The surface this nanobody covers is a patch of helix, strand and loop on a eukaryotic HIT domain-containing protein. All structures and binding outcomes here are computational estimates, and none has been measured.

Target: MAGDPNEKTIFDKIVSGEMPSHKVYEDERVLAFKDVNPKAPTHILIIPKNKDGLSQLRLAQAPQHVELLGHLMCAIAKIAHEQNLGDYRIVINDGPGAGQSVYHLHAHLLAGRPLGWPPG

Starting binder: DVQLVESGGGLVQPGGSLRLSCAASGRTFSDYAYGWFRQAPGKAREFVVAISENGNTLDAVSLEGRFTISRDNAKNTVYLQINSLRPEDTAVYYCASARNAWYAFDGREGNYDYWGQGTLVTVSS

A model of the two together, with the target as the first chain:
Amino acid sequence: MAGDPNEKTIFDKIVSGEMPSHKVYEDERVLAFKDVNPKAPTHILIIPKNKDGLSQLRLAQAPQHVELLGHLMCAIAKIAHEQNLGDYRIVINDGPGAGQSVYHLHAHLLAGRPLGWPPG
Amino acid sequence: DVQLVESGGGLVQPGGSLRLSCAASGRTFSDYAYGWFRQAPGKAREFVVAISENGNTLDAVSLEGRFTISRDNAKNTVYLQINSLRPEDTAVYYCASARNAWYAFDGREGNYDYWGQGTLVTVSS
């Protein structure tokens, strides 16, 4: 059920600029933009600009992906601070049973309302 | 699989209005995004408007907001309201479904997984 790690997705079009997006953060390794179908007052997606085979989190390997994934997590913290989000939740879905439908690694950053527990 | 059946096409006068329906059968209507496309005689099929699983919409800028998509999850039906009809709106109109809003809002037919057979709208000249 995993997506093809070598196949382009709609998020590659967002990175290239072929598809417009509401970008909120960009550096040399990650891009963050608002979800088109938000589930919270703040709903930002954070993605590697080069997915490096990471169609899904389950494909991550040390040491190959350690720096990218660390950078992604630090970028999320920076975005949350700059946006004054206060409390937030990060979700990474892996596979269709968890709700993954774009096979380019992405983290959901959710904030701006009380979030239920358990998640999902 | 999803099956999509359009209806509501016909002959209309310029300046008039028409509502097309797209009945979806199969499971989980509420999980998908939907779009309307049209194909005028001798032309490529073009994107008209899309609606997300949560009801957010995106329309083609060139259509000047005359086309409004809506959905009724209780009836498993997508609608296209067409206002201020012009002769150039004459086309076969197709309903299609996509995995989610990201695919639907790109507006490219390759991103839509299931298609109806189309319904013809003719605007008299």

Residues are numbered sequentially along each chain, without an antibody numbering scheme. Each variant edits the binder and is compared with the parent sequence, the best design so far.

Problem: Would the binder be predicted to bind better or worse after Y103→E and D106→K?

Solution: Worse, apparently, and the variant has no reliable pose. In the parent's CDR3, Y103 rests against target V102, while D106 touches target I10 and forms a salt bridge with target K13. Lysine would bring a like charge toward K13, and glutamate removes an aromatic contact. Either could be responsible.

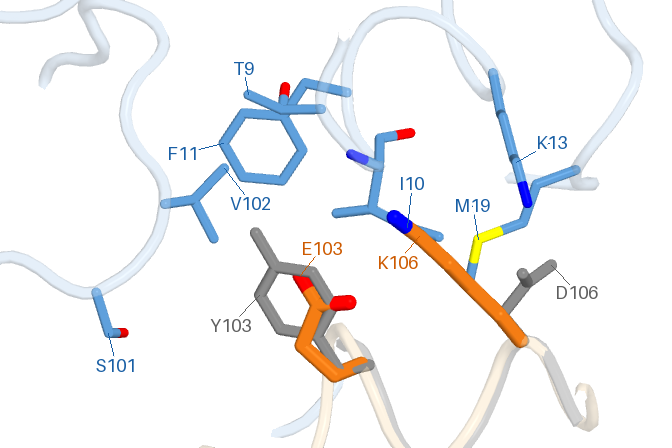
Y103→E and D106→K overlaid on the parent's pose near target I10, K13 and V102, with old side chains gray, new ones orange and target residues blue. These views use one predicted model apiece and draw its polar contacts as dashes; only those that persist from model to model count as bonds in the text.

Problem: Indicate whether E53→Q raises, lowers or preserves predicted binding.

Solution: It raises it. This CDR2 residue keeps its contact with target N37 and now hydrogen bonds to it, plausibly because an amide can both donate and accept. Nearby, binder S52 switches its hydrogen bond from N37 to the target V36 backbone, and binder N54 gains bonds involving the backbone at target N37 and P38. Q53 is carried forward.

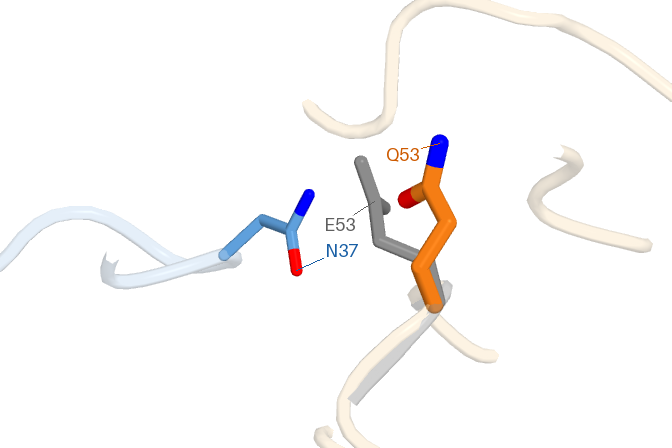
E53→Q beside target N37, with the old binder overlaid on the new pose.

Problem: Claim: the N54→A variant is a better predicted binder than the parent sequence. Agree or disagree?

Solution: Agree, it is modelled to bind better. Alanine gives up asparagine's packing against target N37 and its hydrogen bond to the target P38 backbone, but still touches P38 and keeps a backbone hydrogen bond with N37. A smaller residue may sit more comfortably against this loop. A54 is kept.

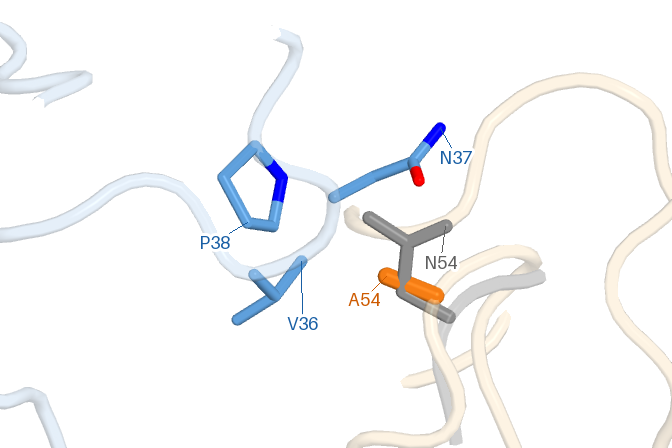
N54→A beside target V36, N37 and P38.

Problem: What is the expected binding outcome of A54→L?

Solution: Probably greatly diminished binding, with no dependable pose. Alanine lies directly against target N37 and P38, so a branched leucine may not fit.

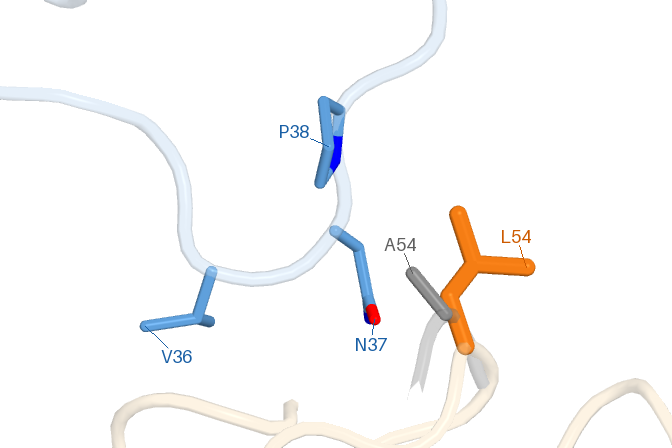
A54→L beside target V36, N37 and P38.

Problem: I'd be much obliged if you could tell me whether W102→K with D106→E improves predicted affinity.

Solution: No, predicted affinity drops sharply and the pose becomes uncertain. Binder W102 nestles among target F11, I14, F33, V36 and L45 and hydrogen bonds to target D35. A charged lysine seems ill suited to this oily pocket. Glutamate preserves the charge facing target K13 but lengthens the side chain, and its share of the loss cannot be separated.

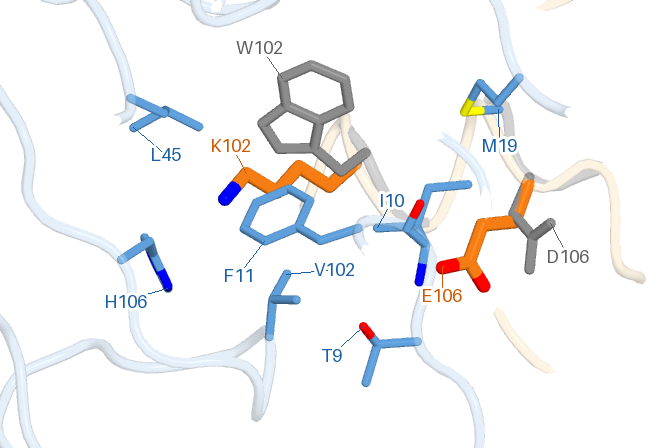
W102→K and D106→E overlaid on the parent's pose near target I10, F11, L45 and V102.

Problem: Would modelled binding be better or worse after F105→L?

Solution: Better. Both CDR3 side chains lean on target V36, and binder L58 now reaches that valine too. The smaller leucine may let the loops settle around it, although binder A54 loses its hydrogen bond with target N37 and binder N56 loses its bond to the V36 backbone. L105 joins the parent sequence.

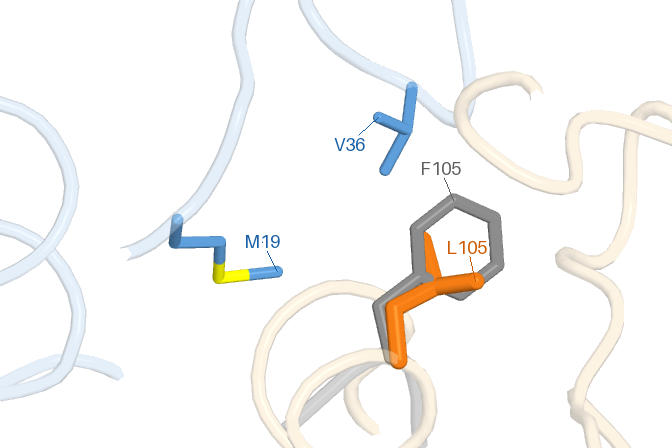
F105→L beside target M19 and V36.

Problem: Indicate whether L58→Y raises, lowers or preserves computed binding.

Solution: It lowers it. Leucine in CDR2 touches target P20 and V36, whereas tyrosine reaches only P20. Binder N56 recovers its bond to the V36 backbone, and contact with target M19 passes from binder W102 to L105. The bulky ring probably costs useful packing against V36.

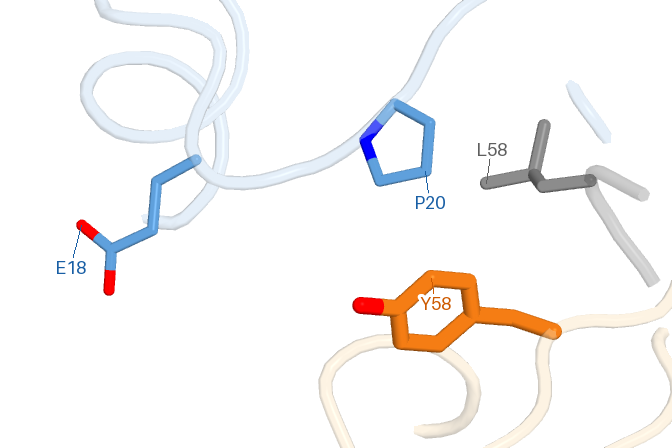
L58→Y near target E18 and P20, with the old binder overlaid on the new pose.

Problem: Claim: the variant with L58→P and Y103→R should bind better than the parent sequence. Agree or disagree?

Solution: Agree, predicted binding improves. Proline retains target V36 and trades target P20 for M19. Arginine leaves tyrosine's partners, target I10 and V102, for target S101. Elsewhere, binder N56 and W102 regain hydrogen bonds to target V36 and D35, respectively, and binder R108 moves away from the like charge of target K13 and pairs with target E7. Neither edit can be credited alone, and both are kept.

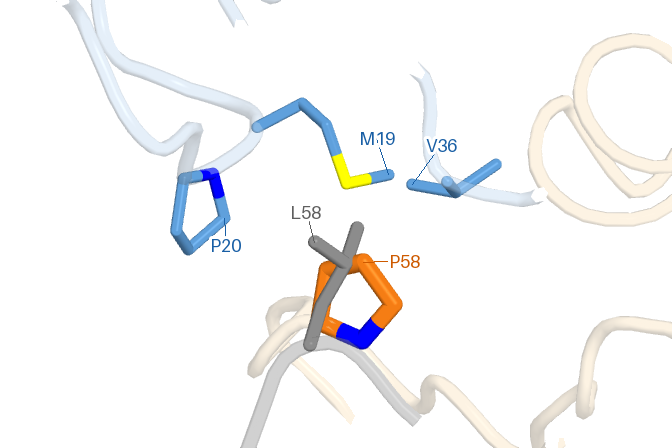
L58→P beside target M19, P20 and V36.

Problem: What is the expected binding outcome of N100→S?

Solution: Probably unchanged binding. Serine packs less against target S101 but preserves the hydrogen bond, suggesting that a small polar group suffices at this CDR3 position. The parent keeps N100.

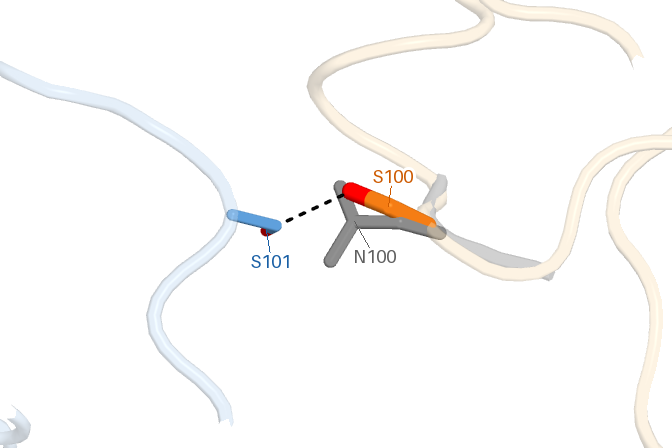
N100→S beside target S101.

Problem: Could you tell me whether A54→G improves predicted affinity?

Solution: No, predicted affinity drops. Alanine now only grazes target V36, N37 and P38, and glycine brushes N37 alone. Such light contacts explain little, but glycine's flexibility may loosen CDR2.

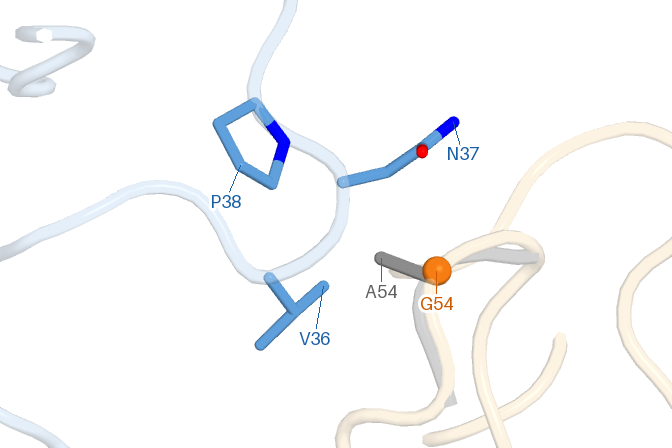
A54→G beside target V36, N37 and P38.

Problem: Would the binder be expected to bind better or worse after N100→D and R103→L?

Solution: Better. As before, both positions touch target S101 and position 100 hydrogen bonds to it, so the contacts do not explain the gain. Aspartate is a good hydrogen-bond acceptor and leucine is less costly to bury than arginine, but their effects are not separated. Both are carried forward.

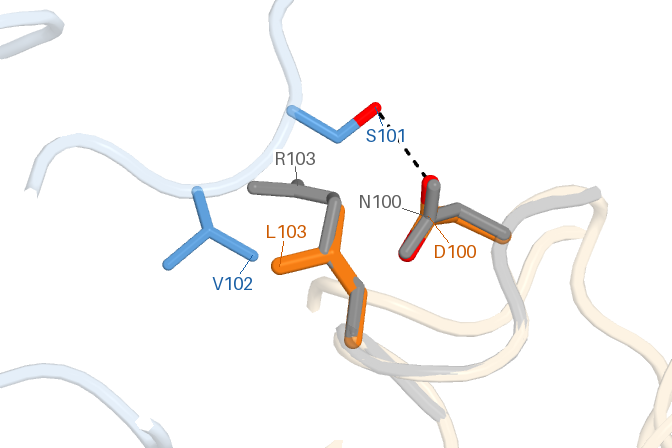
N100→D and R103→L beside target S101 and V102.

Problem: Indicate whether Q53→R raises, lowers or preserves predicted binding.

Solution: It lowers it greatly. Arginine still lies against target N37, but a backbone hydrogen bond replaces glutamine's side-chain bond, and its positive charge approaches target K39. Repulsion probably contributes, and a regained backbone bond between binder A54 and N37 does not compensate.

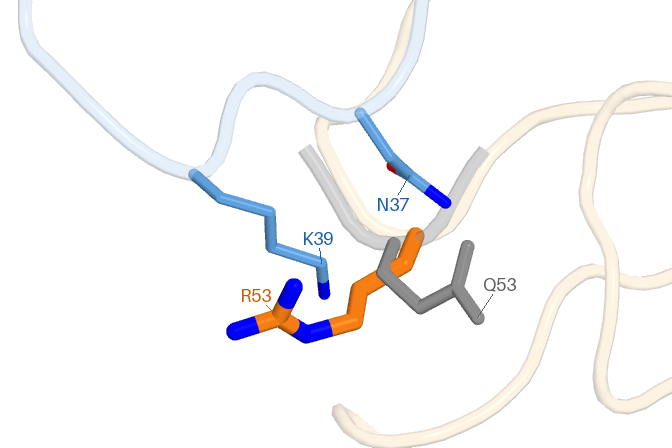
Q53→R beside target N37 and K39.

Problem: Claim: the L103→Y variant is a better modelled binder than the parent sequence. Agree or disagree?

Solution: Disagree; it is predicted to bind worse. Tyrosine keeps leucine's contact with target S101 and even adds a hydrogen bond to that residue's backbone. The contacts do not account for the loss, though the ring may fit less well.

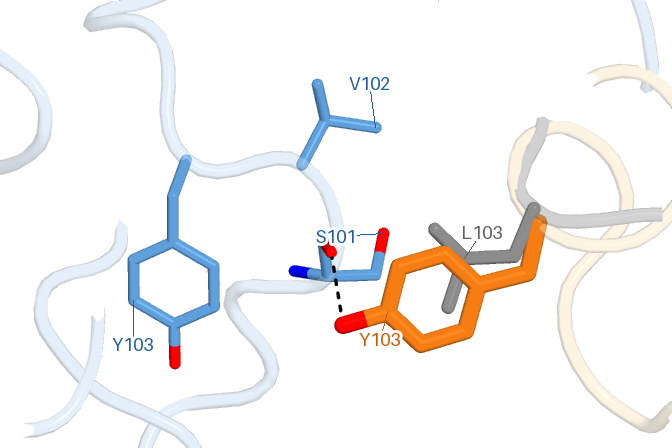
Binder L103→Y beside the target's S101, V102 and Y103.

Problem: What is the expected binding outcome of A54→G now that the parent carries D100 and L103?

Solution: Probably diminished binding again. The faint contacts with target V36 and P38 disappear, leaving only N37, although binder D106 gains a backbone hydrogen bond with target K13. The repeat supports a role for alanine's methyl group, perhaps in steadying the loop.

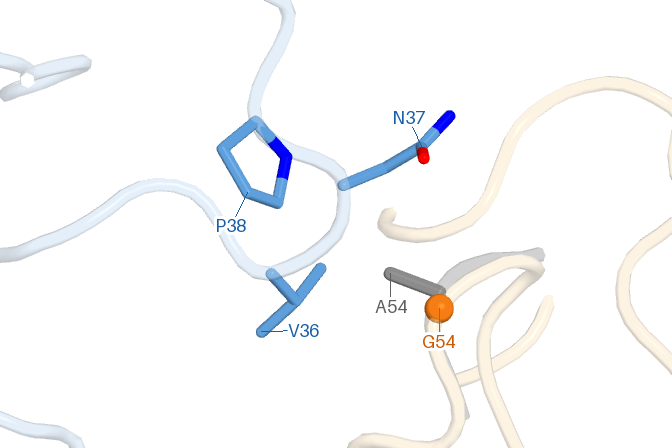
A54→G near target V36, N37 and P38.

Problem: Would you kindly tell me whether D106→L improves computed affinity?

Solution: No, computed affinity drops. Leucine touches target I10 and K13 but cannot form aspartate's salt bridge with the lysine. Hydrophobic contact seems a poor substitute for that charge pair.

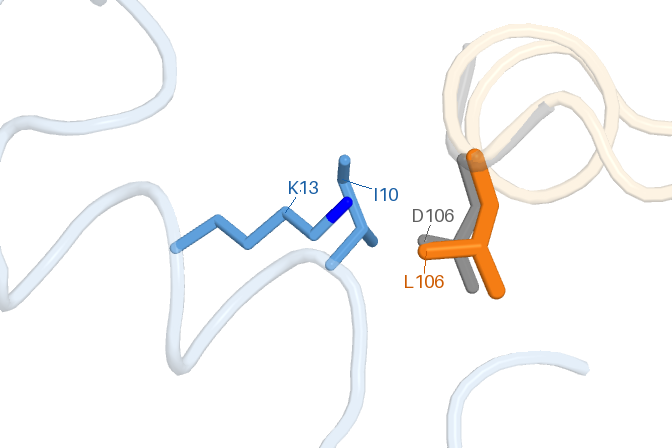
D106→L beside target I10 and K13.

Problem: Would predicted binding be better or worse after L103→F?

Solution: Worse, apparently. Both side chains rest on target S101, so the contacts give no reason. Since tyrosine also loses to leucine, the likelier problem is the aromatic ring rather than the hydroxyl.

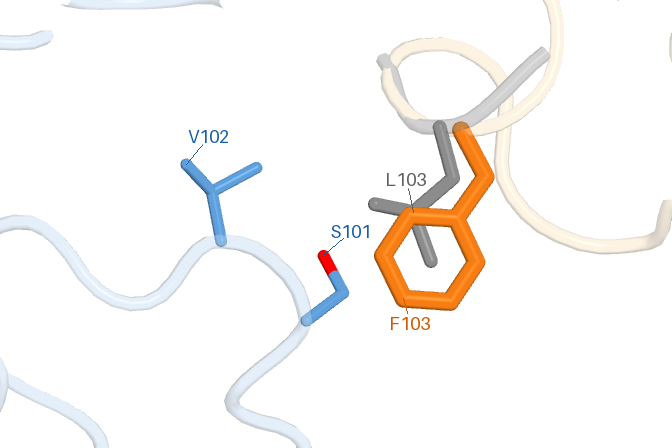
L103→F beside target S101 and V102.

Problem: Indicate whether S52→G raises, lowers or preserves modelled binding.

Solution: It lowers it greatly. This CDR2 serine sits against target V36 and hydrogen bonds to its backbone, whereas glycine makes no lasting contact. Binder D59 newly touches target P20, but that apparently cannot replace the serine's hold.

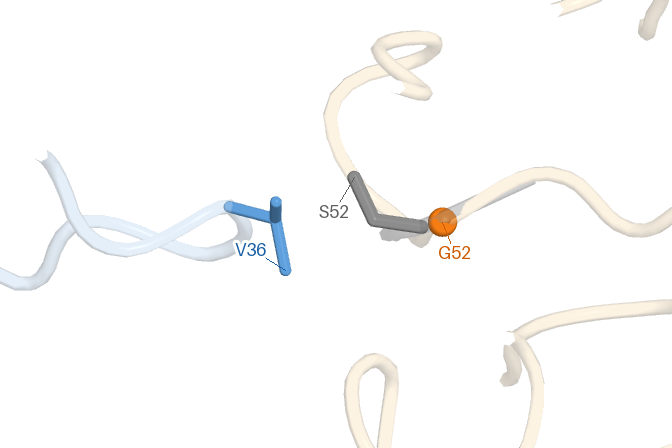
S52→G beside target V36.

The best design overall carries E53→Q, N54→A, L58→P, N100→D, Y103→L and F105→L. It has a confidently modelled interface and is predicted to bind far better than the starting binder.

Final binder: DVQLVESGGGLVQPGGSLRLSCAASGRTFSDYAYGWFRQAPGKAREFVVAISQAGNTPDAVSLEGRFTISRDNAKNTVYLQINSLRPEDTAVYYCASARDAWLALDGREGNYDYWGQGTLVTVSS

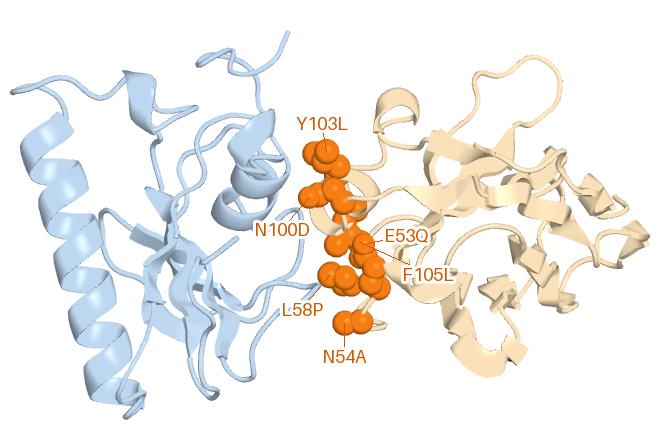
The final complex, with the target pale blue, the binder pale orange and side chains that differ from the start as orange spheres.

The predictions favor a large aromatic in the target's hydrophobic pocket, where binder W102 meets I10, F11, I14, F33, V36 and L45 and hydrogen bonds to D35, though it is never edited alone. Along the target's V36–P38 loop, they favor serine at binder position 52 and a neutral amide at 53 for hydrogen bonding, supported by binder N56. Alanine suits 54, and nonaromatic, nonpolar side chains at 58 and 105 suit target V36.

Facing target S101, the models favor a small polar or acidic residue at binder position 100 and leucine at 103. They also favor complementary charges, with binder D106 opposite target K13 and binder R108 opposite target E7. They argue against positive charge near target K13 or K39, glycine at binder positions 52 or 54, bulk at 54, and aromatic rings at 58, 103 or 105.